Student: The target is the PH domain of human pleckstrin homology domain-containing family O member 2: MVDKAGWIKKSSGGLLGFWKDRYLLLCQAQLLVYENEDDQKCVETVELGSYEKCQDLRALLKRKHRFILLRSPGNKVSDIKFQAPTGEEKESWIKALNEGIN

The starting binder is an antibody Fv: VH: EVQLVQSGAEVKKPGESLKISCKGSGYKSAIFQIGWVRQMPGKGLEWMGIILIRFLYIRYSPSFQGQVTISADKSITTAYLQWSSLKASDTAMYYCARIKGIPSGEADHWGQGTLVTVSS VL: DIVMTQTPLSSPVTLGQPASISCRSSQSLLDDFGDTYLYWLQQRPGQPPRLLIYEVSKRASGVPDRFSGSGAGTDFTLKISRVEAEDVGVYYCMQKDDDLYTFGGGTKVEIK

Structure prediction before any mutation:
């Protein structure tokens, strides 16, 4: 069952922090990440059990509509940064991801 | 080449049920989305909702939530629009449109339309 | 929740003359990425809608260059530089917010 889906910009990681368009599908405690419309492959699966919370990144960086999945202490996964096109979409994703964590 | 073929015109009486279809072909993406659009006689276009067929993920326009059912059979790449009890005000042309699976999400292919007439 | 308002409701035009159609949104369509998802559709008499323009100004495949789109924020325009007989029909602006699409009320272009 898909709880939320949509296009979002996701950080590619690393020092440069390049943003890439990704289609996200939230299924309970898993976030499936797709690269483009022409492929059927899921390029990443994020297990929300490895993360402690999702929160607004705006206050830290003074950037609108960014948010972050913070890894649980002791996990070897990385924090994941996202960028939404609007504040409403950002708040909706934060809520949905936190529900998937819990 | 993407193509959308809709089921044929329907003449119904109030209170009857109806399920119309939109069959897609020529598309191979996991992100295959079909939107439904109503056009009442002599009126403009109204967005009804969208379905992501592979995952059966549906979002309705607020004014159509609870008024119709959008569904799909992913094995034959077909979306459906269904009424449990038709009203005379459901008389309209119904179009399906492919929503391109990229961030811009344009409706770049349209079905030929299904005319639904509901009269006593 | 975004309302799209089109003017004029009807645009009678002499063959070969330009036509201009306006669309106004109730709030800005510019997102934080600098993108604007504003589209124009054409519906010829008795036919399904056809995509003309996406992302304000980009022509869809097979659309003649006499059609152009422009605008920003809340104000958008579709222009037909030289109206031909085949351009008769109703033109709709459309916008996307998340996965909710909404249409303007339509503008009828006809030959006078």
């Amino acid at each position: 069952m898909v709880d939320k889906a949509g296009w979002i910009k996701k950080s590619s990681g690393g020092l440069l922090g390049f943003w890439k368009d990704r289609y996200l599908l939230l299924c309970q405690a898993q976030l499936l990440v797709y690269e483009n419309e022409d492929d059927q492959k899921c390029v990443e699966t994020v297990e929300l059990g490895s993360y402690e919370k999702c929160q607004d990144l705006r206050a830290l960086l003074k950037r609108k509509h960014r948010f972050i999945l913070l890894r649980s202490p002791g996990n070897k996964v990385s924090d994941i940064k996202f960028q939404a096109p609007t504040g409403e979409e950002k708040e909706s994703w934060i809520k949905a991801l936190n529900e998937g964590i819990n | 080449e993407v193509q959308l073929v809709q089921s044929g015109a329907e003449v119904k009486k109030p209170g009857e049920s109806l399920k119309i279809s939109c069959k897609g072909s020529g598309y191979k993406s996991a992100i295959f989305q079909i939107g439904w659009v109503r056009q009442m006689p002599g009126k403009g276009l109204e967005w009804m909702g969208i379905i992501l067929i592979r995952f059966l993920y549906i979002r309705y326009s607020p004014s159509f939530q609870g008024q119709v059912t959008i569904s799909a059979d992913k094995s034959i790449t077909t979306a459906y629009l269904q009424w449990s009890s038709l009203k005379a005000s459901d008389t309209a042309m119904y179009y399906c449109a492919r929503i391109k699976g990229i961030p811009s999400g344009e409706a770049d292919h349209w079905g030929q339309g299904t005319l639904v007439t509901v009269s006593s | 929740d975004i309302v799209m308002t089109q003017t004029p409701l009807s645009s009678p035009v002499t063959l070969g003359q330009p036509a201009s159609i306006s669309c106004r949104s109730s709030q800005s369509l510019l997102d934080d990425f600098g993108d604007t998802y504003l589209y124009w559709l054409q519906q010829r008499p008795g036919q399904p809608p056809r995509l003309l323009i996406y992302e304000v100004s980009k022509r869809a495949s097979g659309v003649p260059d006499r059609f152009s789109g422009s605008g920003a924020g809340t104000d958008f325009t579709l222009k037909i530089s030289r109206v031909e007989a085949e351009d008769v029909g109703v033109y709709y602006c459309m916008q996307k917010d998340d996965d909710l699409y909404t249409f303007g009320g339509g503008t009828k272009v006809e030959i006078k």

Where do they meet?

Tutor: The heavy chain covers the target's aromatic Trp7, Tyr23 and Tyr34, plus a loop carrying Glu37 and Gln40. The light chain lies against Gln83, Ala84 and Pro85, near the helical Glu88 and Glu89. Binder residues take H: or L:, target residues have no prefix, and numbering is sequential along each chain. All structures and outcomes here are computed predictions, with no assay behind them.

Student: What does L:Phe33Gln do in CDR-L1?

Tutor: Predicted affinity falls sharply. The phenylalanine rests against Lys9, Gln83, Ala84 and Pro85, and with glutamine the complex cannot be placed reliably. A flexible amide probably makes a poor substitute for that broad, nonpolar ring.

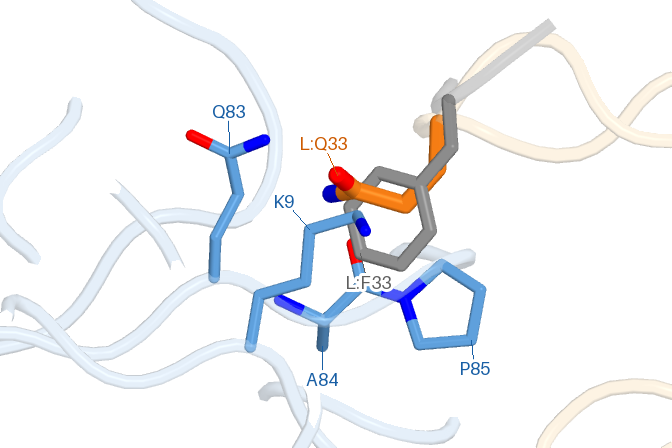
L:Phe33Gln is overlaid on the earlier pose, with the old side chain gray, the new one orange, and target Lys9, Gln83, Ala84 and Pro85 blue. These views use one predicted model apiece and draw its polar contacts as dashes; the text goes by what most predictions agree on, which may be fewer bonds.

Student: And H:Arg54Ser in CDR-H2?

Tutor: It is predicted to be very harmful. The arginine only grazes Gln40, yet serine leaves no dependable binding arrangement. So slight a contact doesn't explain the loss.

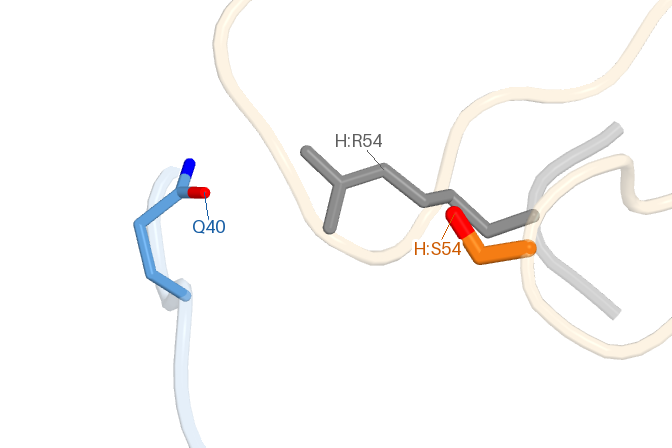
H:Arg54Ser is shown beside target Gln40.

Student: What about L:Phe33Leu?

Tutor: Computed binding goes far down, and the pose is again uncertain. Leucine is hydrophobic too, so the surface from Lys9 to Pro85 seems to need phenylalanine's size or flatness as well.

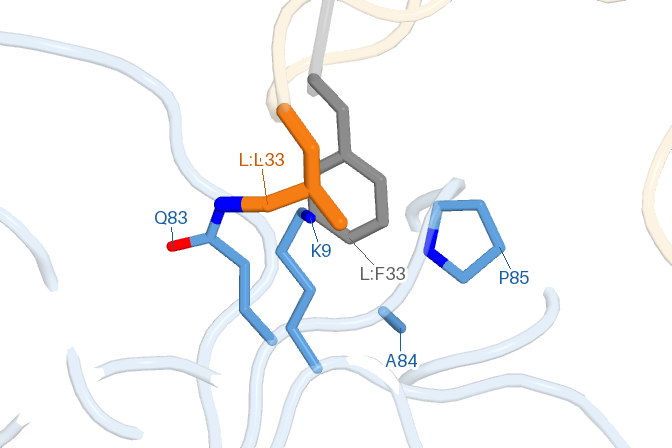
L:Phe33Leu appears with target Lys9, Gln83, Ala84 and Pro85.

Student: How does H:Gly101Pro fare together with L:Asp99Asn?

Tutor: Predicted affinity drops steeply. The CDR-H3 glycine's backbone hydrogen-bonds to Glu37, while the CDR-L3 aspartate just brushes Ala5. The variant has no trustworthy pose. Proline restricts the backbone and lacks an amide hydrogen, which could break that bond, but neither edit is tested alone.

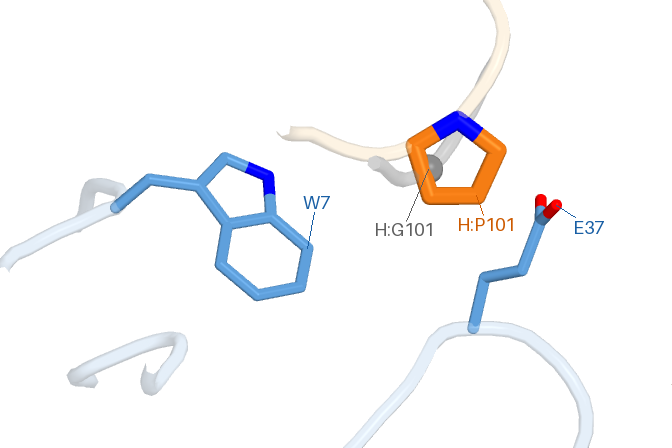
H:Gly101Pro is overlaid on the earlier pose near target Trp7 and Glu37.

Student: What happens with L:Asp98Tyr in CDR-L3?

Tutor: The edit is predicted to be strongly harmful. The aspartate touches Glu89 despite their shared negative charge, yet tyrosine leaves the docking unresolved. Perhaps the ring's bulk costs more than relieving the repulsion saves.

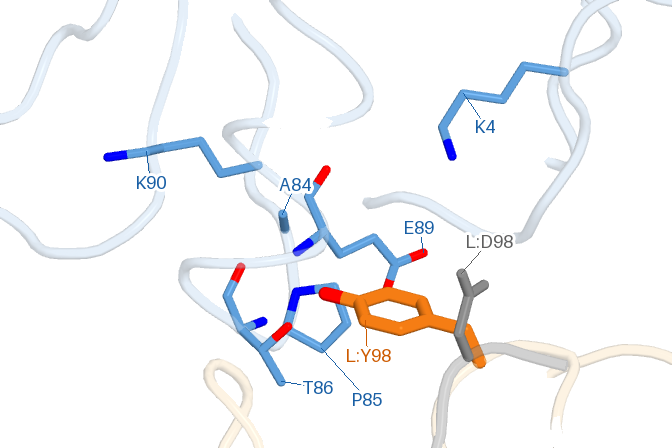
L:Asp98Tyr is overlaid on the earlier pose near target Lys4, Pro85, Thr86 and Glu89.

Student: Suppose H:Ile102Tyr accompanies L:Phe33Gln?

Tutor: Computed binding goes down heavily. The CDR-H3 isoleucine lies against Glu37, and the variant's contacts cannot be assigned. L:Phe33Gln is damaging by itself, so we learn only that the tyrosine doesn't rescue it.

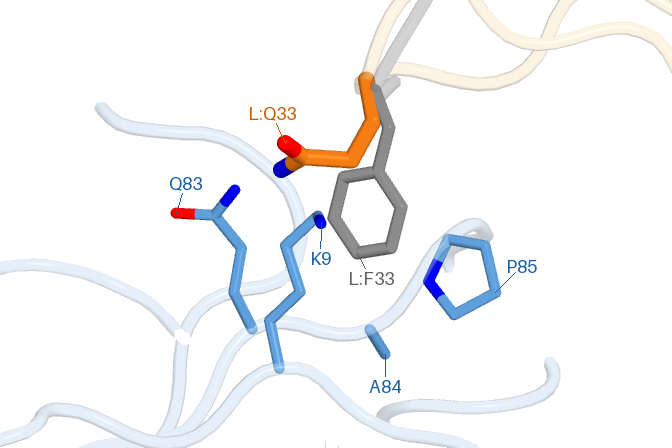
L:Phe33Gln is overlaid on the earlier pose beside target Lys9, Gln83, Ala84 and Pro85.

Student: And H:Pro103Met in CDR-H3?

Tutor: There is a large fall in predicted affinity. Proline nestles against Trp7 and Asp21, whereas methionine yields no convincing complex. The rigid ring may both fit that spot and hold the loop in shape.

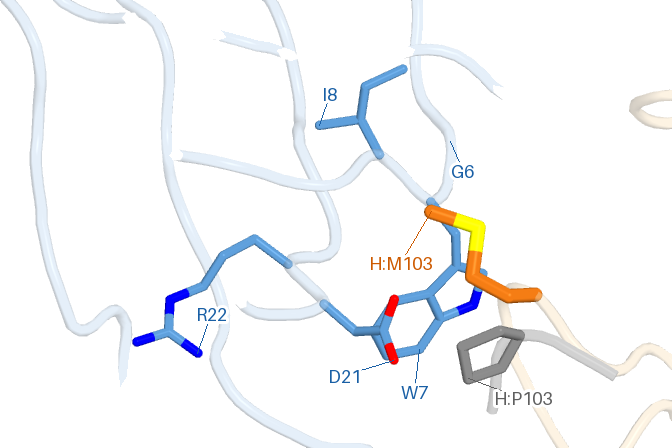
H:Pro103Met is overlaid on the earlier pose with target residues including Trp7 and Asp21.

Student: What of H:Leu52Trp with H:Ile102Phe?

Tutor: Together they are predicted to be very harmful. The CDR-H2 leucine contacts Tyr23 and the isoleucine contacts Glu37, but with two larger aromatics no reliable pose emerges. Crowding is plausible at either position.

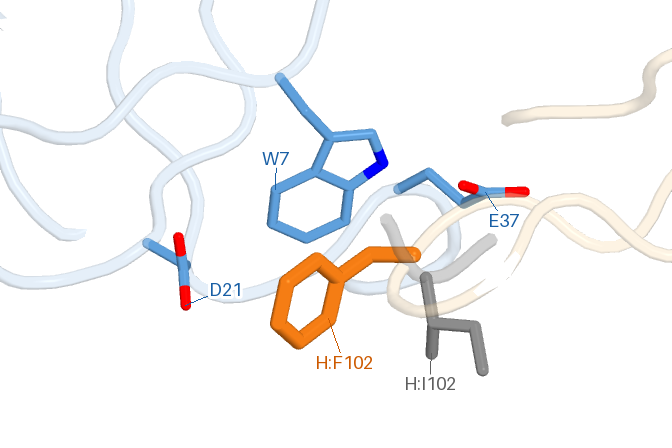
H:Ile102Phe is shown with target Trp7, Asp21 and Glu37.

Student: What does H:Ile31Leu do in CDR-H1?

Tutor: Predicted affinity rises, and this variant replaces the start as the working design. Leucine keeps isoleucine's contacts with Trp7 and Tyr23 and adds Tyr34, Asn36 and Glu37. Branching farther from the backbone apparently suits this aromatic patch. Elsewhere, H:Tyr57 gains a hydrogen bond to the Ala5 backbone.

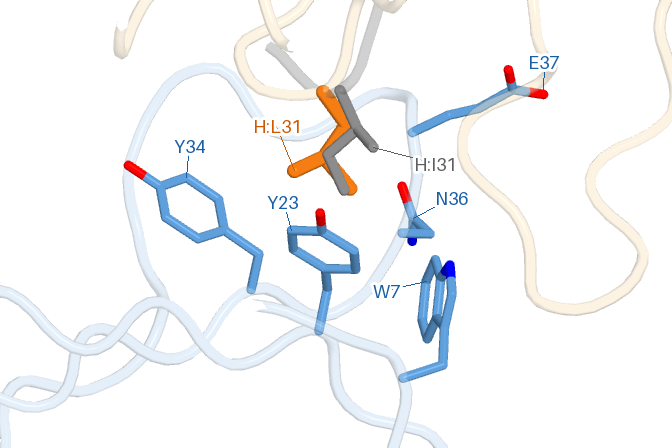
H:Ile31Leu appears among target Trp7, Tyr23, Tyr34, Asn36 and Glu37.

Student: How about H:Arg98Asn plus H:Pro103Trp?

Tutor: Computed binding drops far below that of the working design. The edits remove CDR-H3's salt bridge to Glu37 and the proline against Trp7 and Asp21, leaving the pose in doubt. Either loss could be responsible.

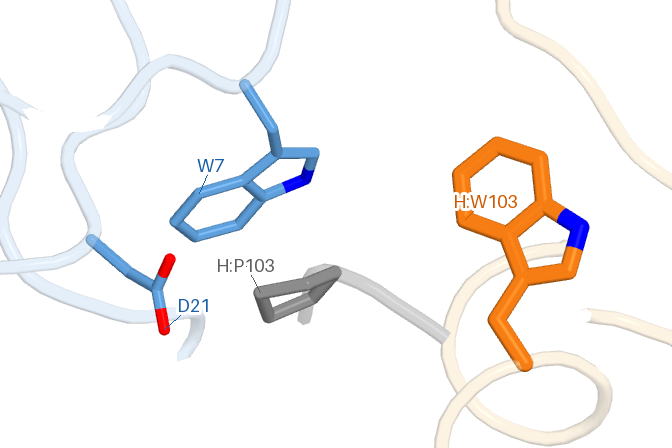
H:Pro103Trp is overlaid on the earlier pose beside target Trp7 and Asp21.

Student: And H:Leu52Val?

Tutor: It is predicted to be markedly harmful. Leucine sits against Tyr23, which valine hardly reaches, and H:Tyr57 loses its bond to Ala5. Valine is probably too short to fill the space.

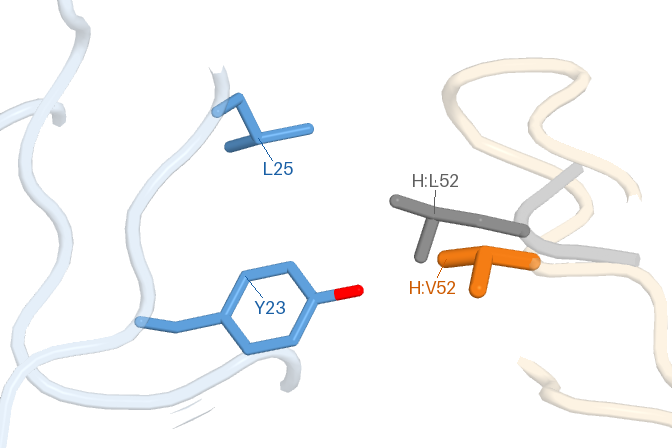
H:Leu52Val is shown near target Tyr23 and Leu25.

Student: What comes of L:Asp32Ser in CDR-L1?

Tutor: Computed binding goes up, so the edit joins the working design. Aspartate hydrogen-bonds to His65 and leans on His65 and Pro85. Serine gives up those contacts, keeps the backbone-to-backbone bond with Pro85, and adds hydrogen bonds to the backbones of Ala84 and Pro85. A small, neutral hydroxyl seems to suit this loop better than a carboxylate.

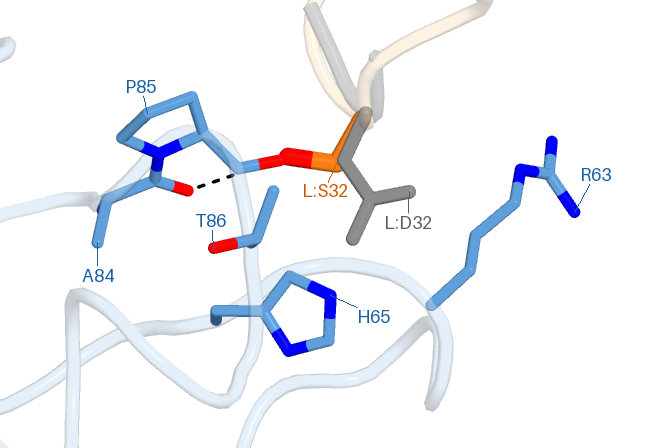
L:Asp32Ser appears with target Arg63, His65, Ala84, Pro85 and Thr86.

Student: How does the round pairing H:Lys28Thr with L:Asp31Asn go?

Tutor: The pair is predicted to be helpful, and both edits are kept. In CDR-H1, threonine retains lysine's backbone hydrogen bond to Gln40 and adds one through its hydroxyl. In CDR-L1, asparagine touches Pro85 just as aspartate does, while neighbouring L:Ser32 gains hydrogen bonds to Gln83 and packing against Pro85. Both chains gain contacts, so neither edit can take sole credit.

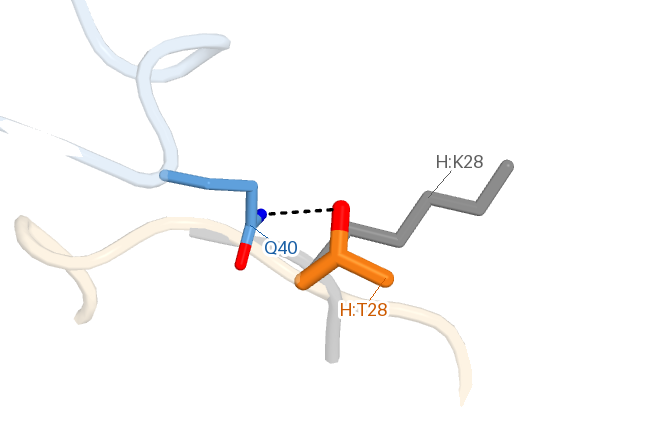
H:Lys28Thr is shown beside target Gln40.

Student: What about H:Ser29Ala in CDR-H1?

Tutor: Predicted affinity falls, so serine stays. It touches Glu37 and hydrogen-bonds to its backbone, whereas alanine makes no lasting contact. H:Ala30 also loses Tyr34, H:Lys100 loses Glu37, and the H:Arg98 salt bridge disappears. The hydroxyl may help position the target loop for those other residues.

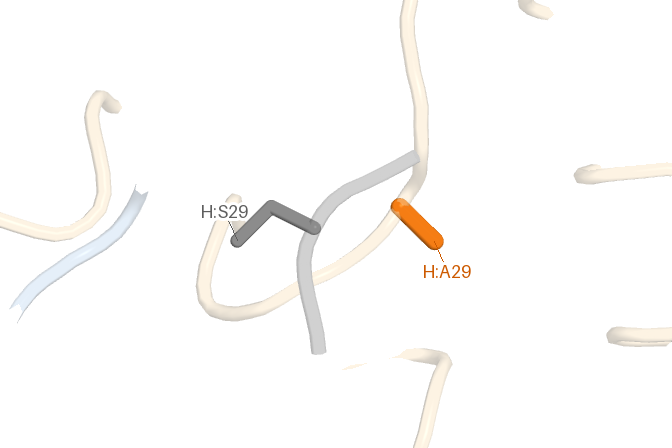
H:Ser29Ala is shown with the old binder overlaid on the new pose and no target residue near enough to draw.

Student: And H:Arg54Glu?

Tutor: Computed binding goes down sharply. In the working design, arginine hydrogen-bonds to the Gln40 backbone. Glutamate holds no steady contact and the pose shifts, with H:Ser29 losing its bond to Glu37, and H:Ala30 and H:Leu31 leaving Tyr34. Repulsion from the acidic Glu37, Asp38 and Asp39 may contribute, but neutral serine also fares badly, suggesting that arginine's reach or positive charge matters.

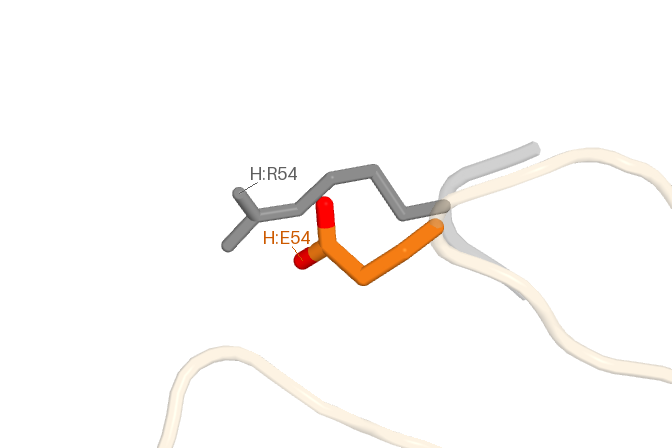
H:Arg54Glu is shown with the old binder overlaid on the new pose and no target residue within drawing range.

Student: What does L:Lys96Thr do in CDR-L3?

Tutor: It is predicted to be highly harmful. Lysine merely skims Trp7, yet threonine leaves no credible pose. The contacts don't account for this.

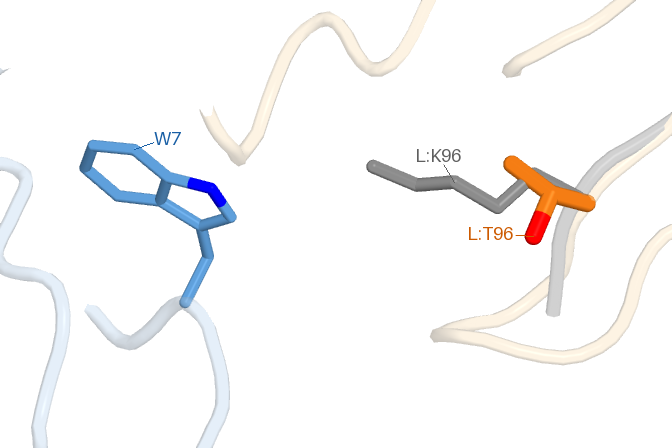
L:Lys96Thr is overlaid on the earlier pose near target Trp7.

Student: Which design ranks highest overall?

Tutor: The one carrying H:Lys28Thr, H:Ile31Leu, L:Asp31Asn and L:Asp32Ser, whose predicted binding is far better than the start's: VH: EVQLVQSGAEVKKPGESLKISCKGSGYTSALFQIGWVRQMPGKGLEWMGIILIRFLYIRYSPSFQGQVTISADKSITTAYLQWSSLKASDTAMYYCARIKGIPSGEADHWGQGTLVTVSS VL: DIVMTQTPLSSPVTLGQPASISCRSSQSLLNSFGDTYLYWLQQRPGQPPRLLIYEVSKRASGVPDRFSGSGAGTDFTLKISRVEAEDVGVYYCMQKDDDLYTFGGGTKVEIK

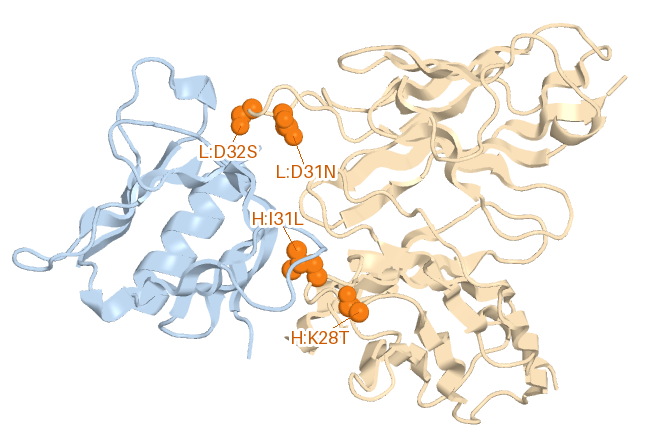
The final complex has the target pale blue, the binder pale orange, and side chains that differ from the start as orange spheres.

Student: So what does this target want from a binder?

Tutor: The predictions favor closely fitted nonpolar side chains on the aromatic patch: H:Leu31 across Trp7, Tyr23 and Tyr34, H:Leu52 on Tyr23, and H:Pro103 on Trp7. H:Phe55 and H:Tyr57 extend the packing toward Val2, though no round varies them.

Around Glu37 and Gln40, they favor hydrogen bonds and positive charge, from H:Ser29 and H:Arg54 and, on the evidence of paired edits only, H:Thr28, H:Arg98 and the H:Gly101 backbone. Along Gln83 to Pro85, they favor the small hydroxyl of L:Ser32 beside the aromatic ring of L:Phe33.

They argue against replacing that ring, shortening H:Leu52, removing the H:Ser29 hydroxyl, or giving up H:Arg54 or H:Pro103. Avoid assuming, too, that a faint or awkward contact is expendable: threonine for L:Lys96 and tyrosine for L:Asp98 each lower predicted affinity greatly.